# Reviewing a minibinder against PTS sugar transporter subunit IIA

The target is PTS sugar transporter subunit IIA from a Verrucomicrobiota bacterium.

Target sequence: MNRKAVELLRSATFISKLGAPSILDGIEKMLAAVAGNPAVLDLNSFRRAVLERQKMNPPFAPSGVAFPHARTDAVQALVVGVATLASPLPADAINIRLMFLIGIPKTATQEYLELMSFLTRNLRTPSAVEELCRITDKDQFLGALAAS

Starting binder sequence: MNVYEVLFDGLAKEFEPTSLSRAIKAVRKAKKFQKKNAKETLKILQQFLDFTEEELKEVEKEIN

Predicted starting complex, target first:
Amino acid sequence: MNRKAVELLRSATFISKLGAPSILDGIEKMLAAVAGNPAVLDLNSFRRAVLERQKMNPPFAPSGVAFPHARTDAVQALVVGVATLASPLPADAINIRLMFLIGIPKTATQEYLELMSFLTRNLRTPSAVEELCRITDKDQFLGALAAS
Amino acid sequence: MNVYEVLFDGLAKEFEPTSLSRAIKAVRKAKKFQKKNAKETLKILQQFLDFTEEELKEVEKEIN
Repeated sequence: MNRKAVELLRSATFISKLGAPSILDGIEKMLAAVAGNPAVLDLNSFRRAVLERQKMNPPFAPSGVAFPHARTDAVQALVVGVATLASPLPADAINIRLMFLIGIPKTATQEYLELMSFLTRNLRTPSAVEELCRITDKDQFLGALAAS
Repeated sequence: MNVYEVLFDGLAKEFEPTSLSRAIKAVRKAKKFQKKNAKETLKILQQFLDFTEEELKEVEKEIN
């Protein structure tokens, strides 16, 4: 079990049933939700970096998870936001149901890789993702995710 | 175990100082099984790590 990844997620901003007409709109809403996190030094710079990666190389997993992120000095520590979507959003051949917004400073590359290892192991199939997305309570969601 | 699990498990367990060295190590491991696995691994790495054009060319040489 990755204790560091679970601890990071415990402090994450959590949005249940996020309503959004598109993935980019969802990302904007998640950015707004993490704006108050004191690790966010420059929200506009963080936002620009996330949107640029999303435009060039959108990080989607086949199980229906999006990982909008930026490796940027606009954050001073790992910033994590989690949203289950009210309705699936199409991304090519994938329907996105779950989104992890991640801000990564240079100093947190190892933490980021450990978080991704945990997430990819525990979110490997569409059915696992769909079951998690039915959970609206943050603590119950994280407990189910960690038990996966 | 899918490509994402294998890749991030390796990246998390095996420290490398740069995106380039991470990519070369991951691509070499994938290539041991099949060349197409190395190409898929690099495609995924580009979604999650940062590379210059020169670094990408260097990693692609490793695949070929």

Every structure and binding outcome here is a computed prediction, and none is measured.

## 1. Q47E+D50T

The starting binder is the first reference. Its Q47, in helix 3, hydrogen-bonds to the backbone of target P58, rests against P59 and makes a backbone hydrogen bond to R53. Binder D50, in the following loop, forms salt bridges with target R53 and R71.

When you put Q47E+D50T into the binder, predicted affinity falls sharply. No reliable bound arrangement emerges, so there are no new contacts to read. Removing the charge that pairs with the arginines could be responsible, as could placing an acid beside a backbone carbonyl. Neither mutation is kept.

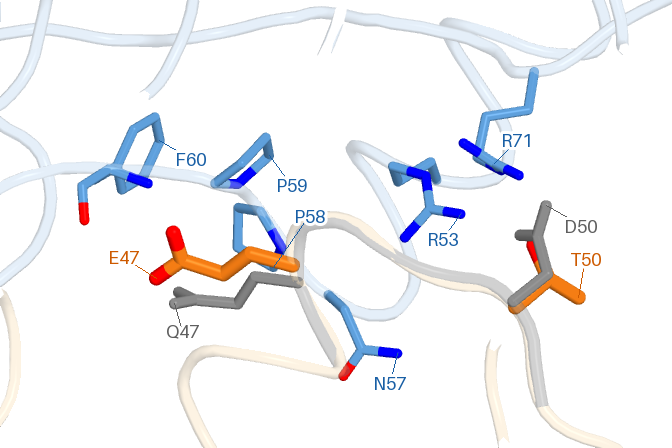
Q47E+D50T is laid onto the reference pose, with old side chains gray, new ones orange and target R53, N57, P58, P59, F60 and R71 blue. Throughout, dashed lines are the polar contacts of just the one model drawn; some don't hold up in repeat predictions, and the text doesn't count them.

## 2. E14S

Binder E14 sits in helix 1 and has no persistent contact with the target. The predicted binding call for E14S is a gain.

The serine makes no lasting contact either. Elsewhere, binder R22 gains a hydrogen bond to target Q110 and is no longer close to the like charge of target R71, while binder L49 settles against R71. The benefit is probably indirect. This design becomes the reference.

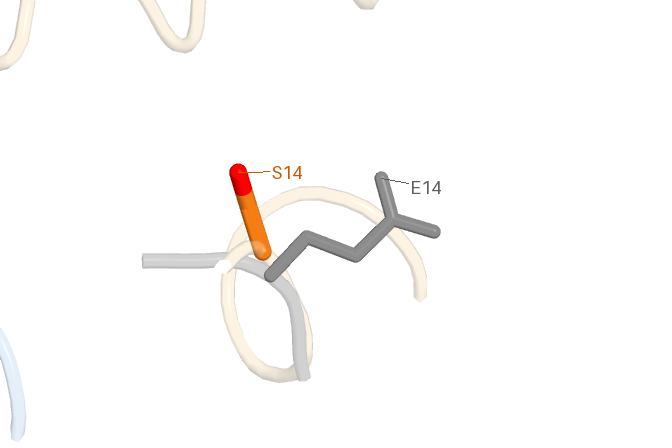
E14S is shown, with no target residue near enough to draw.

## 3. T52S

Here T52S is examined, at a binder loop position that does not engage the target. Predicted binding is essentially unaffected.

S52 also stays off the interface, and binder D50 replaces L49 in packing against target R71. The threonine's methyl group appears to matter little. The reference keeps T52.

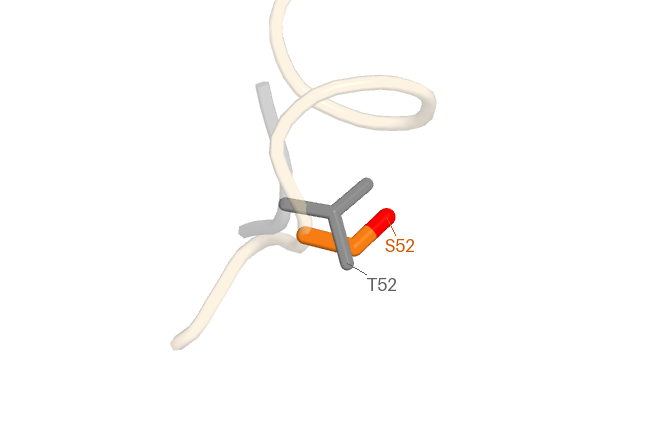
T52S is shown, with no target residue within drawing range.

## 4. Y4Q+F48Y

Binder Y4, in helix 1, lies against target A61, P62 and T120 and hydrogen-bonds to the backbone of F60. Binder F48, in helix 3, nestles among target P59, F67, H69 and M116, with backbone hydrogen bonds to H69 and Y112. With Y4Q+F48Y in the binder, predicted affinity drops steeply.

Q4 only grazes target F60 and T120. Y48 keeps most of the old contacts but loses target H69, and binder Q47 loses its bond to target P58. Glutamine probably cannot replace the broad packing face of a ring, and an added hydroxyl may suit the largely nonpolar pocket poorly. The two effects cannot be separated, and both mutations are dropped.

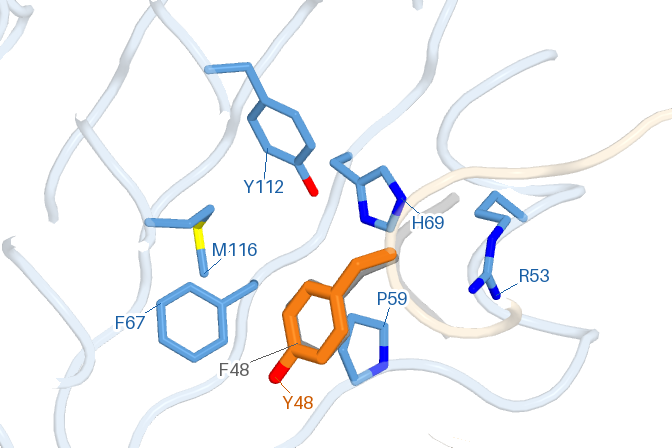
F48Y is shown with target R53, P59, F67, H69, Y112 and M116.

## 5. E5N

Binder E5, in helix 1, lies along target R121 and R124 and forms a salt bridge with R124. The computed binding call for E5N is a loss.

N5 hydrogen-bonds to the backbone of target S117 and touches T120 and R121. Binder D9 and D50 also gain hydrogen bonds, but binder F48 stops packing against target H69, and L49 leaves target R71. The new bonds apparently do not make up for losing a longer, negative side chain beside two arginines. E5 stays.

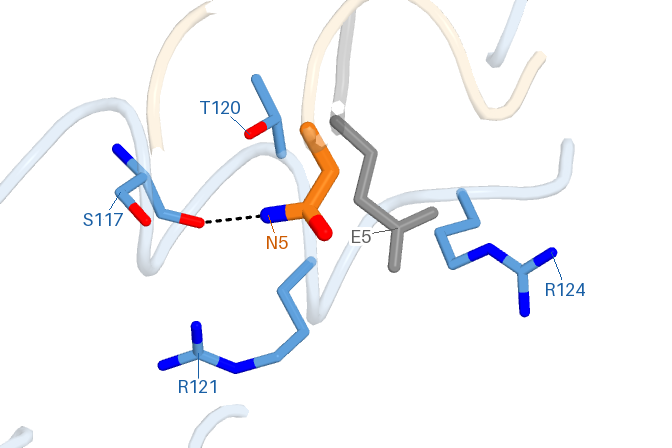
E5N is shown with target S117, T120, R121 and R124.

## 6. F33K

This design examines F33K in helix 2, where the binder's phenylalanine has no stable target contact. Modelled binding is enhanced.

K33 has no target partner either, and the only interface change is that binder L49 no longer rests on target R71. The contacts do not explain the gain, although lysine may suit this helix better if the position faces solvent. The reference now carries E14S+F33K.

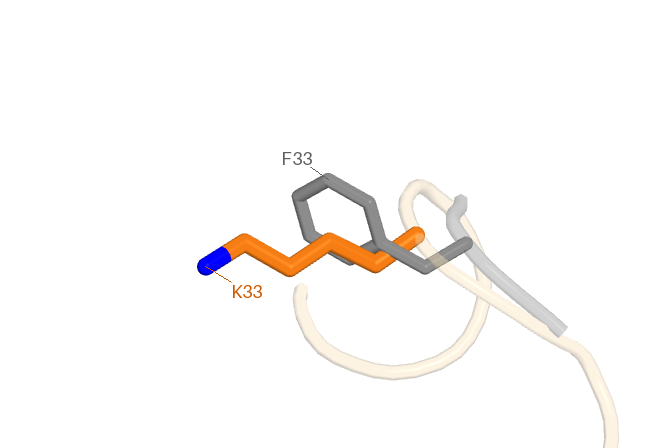
F33K is shown, with no target residue close enough to appear.

## 7. D50L

In the reference, binder loop residue D50 pairs with target R53 and R71. When you put D50L into the binder, predicted affinity falls a long way.

L50 leans against R71 but can form neither salt bridge. Binder L49 gains contact with target Y112, and binder Y4 loses contact with target A61. A nonpolar side chain probably leaves these arginines short of a polar partner, and the added packing does not compensate. The reference is unchanged.

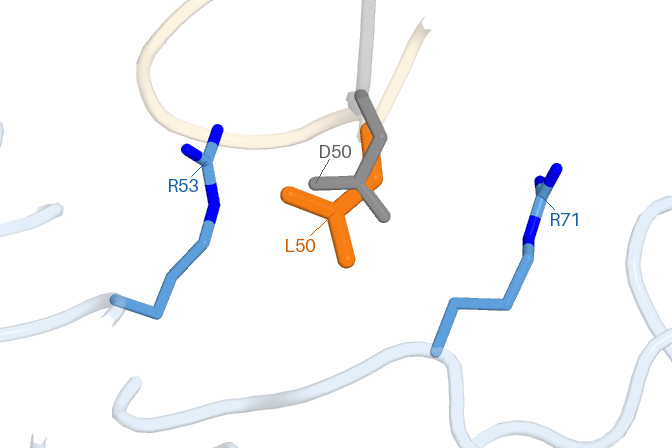
D50L is shown with target R53 and R71.

## 8. S21A

Binder S21, in helix 2, makes no sustained contact with the target. The predicted binding call for S21A is no appreciable change.

A21 likewise stays clear, and binder L49 loses a backbone hydrogen bond to target R53. Alanine generally favors helices, but no net benefit shows here. S21 is retained.

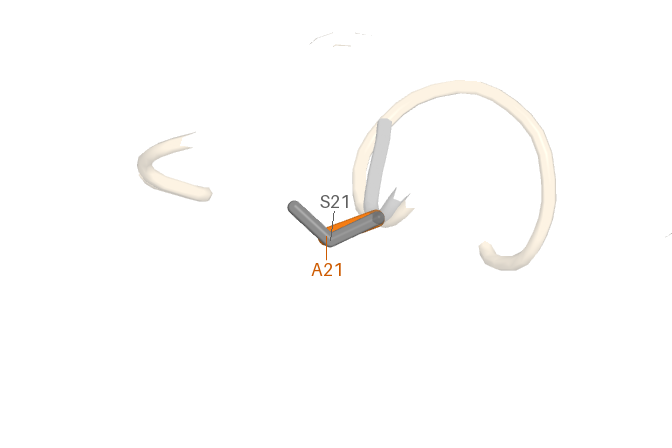
S21A is shown, with the target too distant to draw.

## 9. V3L+S19D

Here V3L+S19D is examined. Binder V3, in helix 1, has no regular target partner, while S19, in helix 2, hydrogen-bonds to target R71. Predicted binding is enhanced by the pair.

D19 turns that hydrogen bond into a salt bridge, and L3 remains off the interface. Binder F15 now meets target Q110. In exchange, binder R22 loses its bond to Q110 and is again near target R71, binder F8 leaves target L113, and binder F48 loses its backbone bond to target H69.

The new charge pair is a plausible cause, but neither mutation is tested alone, so L3 may contribute. Both join E14S+F33K in the reference.

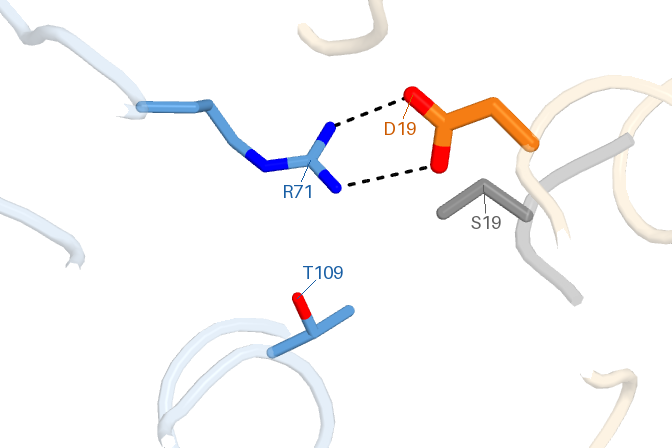
S19D is shown with target R71 and T109.

## 10. Q47R

Binder Q47 now rests against target N57 and P59 and retains its backbone hydrogen bond to target R53. When Q47R goes into the binder, predicted affinity holds.

R47 preserves these contacts and adds a hydrogen bond to the backbone of target P58, while binder F48 regains its backbone bond to target H69. Arginine, like glutamine, is long and can donate hydrogen bonds, which may be why it fits. The extra bonds bring no clear advantage, so Q47 stays.

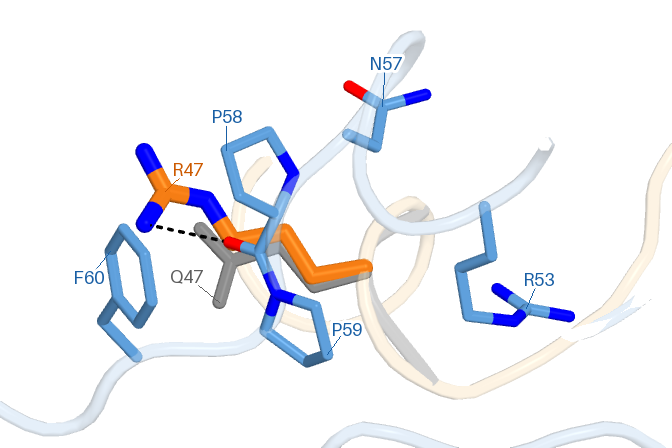
Q47R is shown with target R53, N57, P58, P59 and F60.

## 11. F15H+L49I

Both positions lie in binder loops: F15 touches target Q110, and L49 makes a backbone hydrogen bond to target R53. The modelled binding call for F15H+L49I is a loss.

H15 has no lasting target contact, and I49 only brushes R53. Binder F8, Q47 and F48 lose their respective contacts with target T120, N57 and Y112, although F8 regains target L113 and binder Q46 gains a backbone bond to N57. Histidine offers less nonpolar surface, and isoleucine's branch near the backbone may distort the loop. Either could account for the result, and neither is kept.

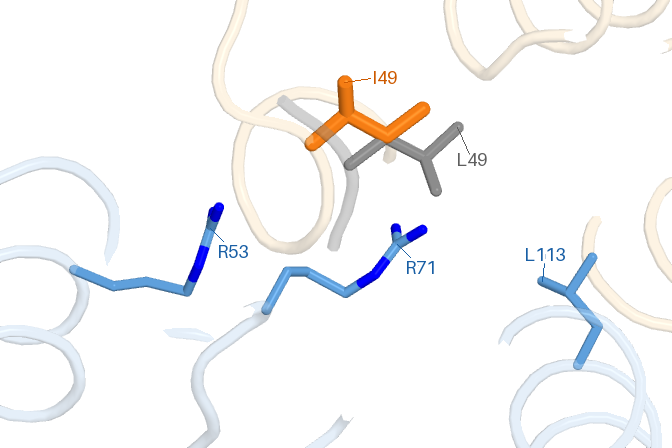
L49I is shown with target R53, R71 and L113.

## 12. D9L

This design examines D9L in helix 1, where the binder's aspartate only skims target S117. Computed binding is about the same.

L9 makes equally marginal contact, and the rest of the interface is unchanged. Tolerance of both an acid and a nonpolar side chain suggests that this position contributes little. The reference keeps D9.

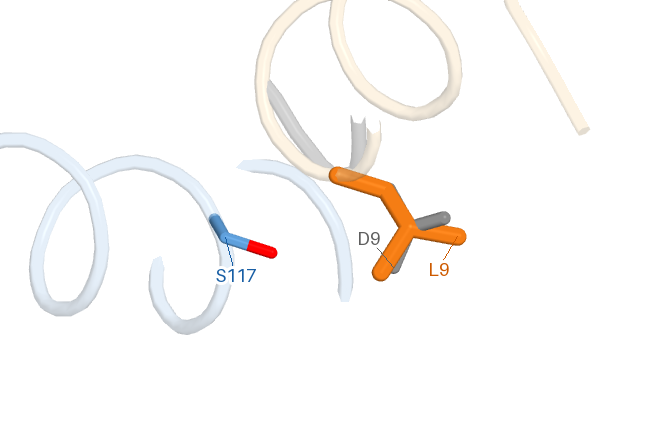
D9L is shown with target S117.

## 13. L11W

Binder L11, in helix 1, makes a nonpolar contact with target L113. When you put L11W into the binder, predicted affinity falls sharply.

W11 still touches L113, and binder F8 now does too. However, binder R22 loses L113 and binder F15 loses target Q110. The bulky indole probably crowds its neighbors or disturbs how the binder's helices fit together. L11 stays.

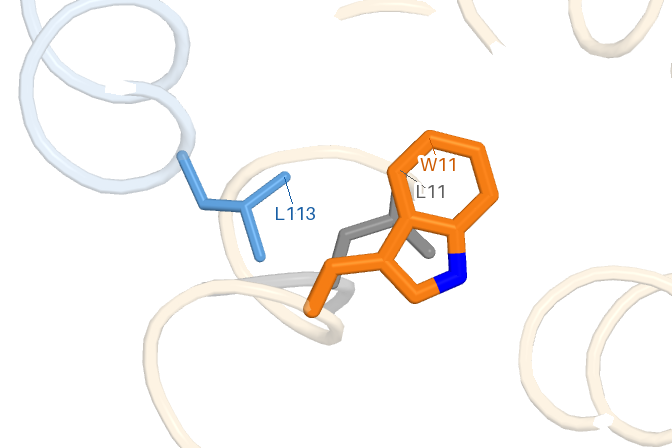
L11W is shown with target L113.

## 14. F15Y

Binder loop residue F15 lies against target Q110. The predicted binding call for F15Y is no real change.

Y15 preserves that contact, and binder N2 gains a hydrogen bond to the backbone of target R124. The shared six-membered ring seems to supply the packing, with the hydroxyl merely tolerated. The mutation is not carried forward.

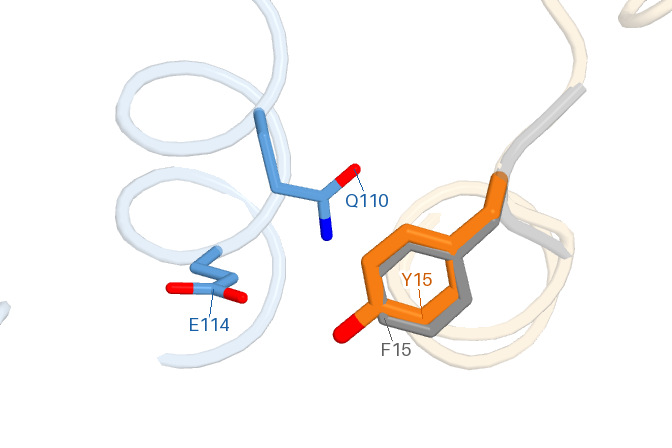
F15Y is shown with target Q110 and E114.

## 15. D9L+Q47D

Here D9L+Q47D is examined. Binder D9 grazes target S117, while Q47 rests on target N57 and P59 and makes a backbone bond to R53. Predicted binding is greatly diminished.

L9 again hardly reaches S117. D47 keeps R53 and P59 but loses N57, and binder F48 loses its packing against target H69. Since D9L alone is neutral in this reference, Q47D is the likely cause. Aspartate is shorter, and its negative side chain cannot donate hydrogen bonds to the target loop's carbonyls. A dislike of acids here would fit both the tolerated Q47R and the large loss with Q47E+D50T. The reference stands.

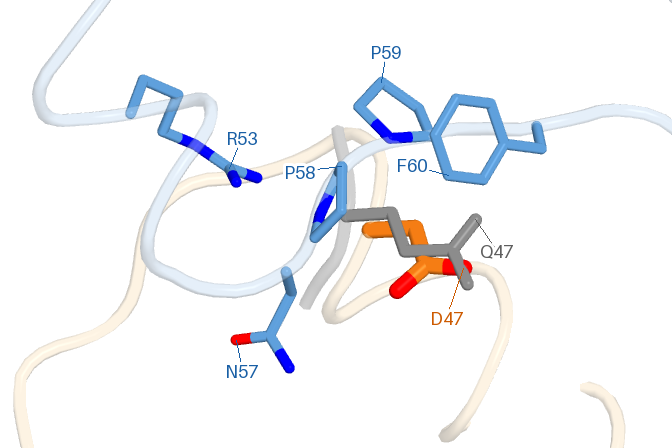
Q47D is shown with target R53, N57, P58, P59 and F60.

## 16. D50N

Binder D50 now forms a salt bridge only with target R53, while binder D19 pairs with target R71. With D50N in the binder, predicted affinity holds.

N50 hydrogen-bonds to R53, and binder N2 gains a bond to the backbone of target R124. Set beside D50L, this suggests that polarity matters more than charge here. However, D50L is tested without D19, so the charge may be dispensable only once R71 has another partner. D50 is retained.

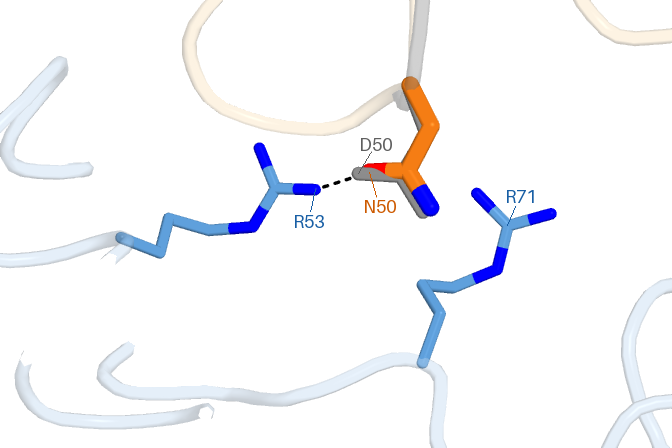
D50N is shown with target R53 and R71.

## The best design and what the target favors

The best design carries V3L+E14S+S19D+F33K. It is predicted to bind far better than the starting binder, and its interface is modelled with confidence.

Final binder sequence: MNLYEVLFDGLAKSFEPTDLSRAIKAVRKAKKKQKKNAKETLKILQQFLDFTEEELKEVEKEIN

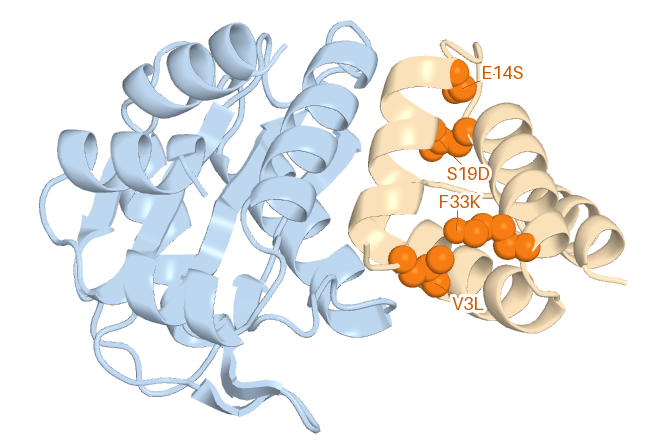
The whole final complex is shown with the target pale blue, the binder pale orange and the side chains of V3L+E14S+S19D+F33K as orange spheres.

The predictions favor a nonpolar center. Binder F48 sits among target P59, F67, H69 and M116, Y4 covers target A61, P62 and T120, and F8 lies on target M116, S117 and T120. Binder L11 and A12 meet target L113, and either phenylalanine or tyrosine serves at binder position 15, beside target Q110. F8 and A12 are never mutated, so their roles rest on modelled contacts alone.

Around that center, the predictions favor acidic or polar partners for the target's arginines: binder E5 beside R121 and R124, binder D19 at R71, and aspartate or asparagine at binder position 50 for R53. Binder Q46, Q47 and L49 also hold target R53 through backbone hydrogen bonds, with glutamine or arginine acceptable at position 47. Binder S14 and K33 are favored despite making no persistent target contact.

In the binder, the predictions argue against an acid at position 47, leucine at 50, tryptophan at 11 and asparagine at 5. They also disfavor Y4Q+F48Y and F15H+L49I as pairs, without showing which member is responsible.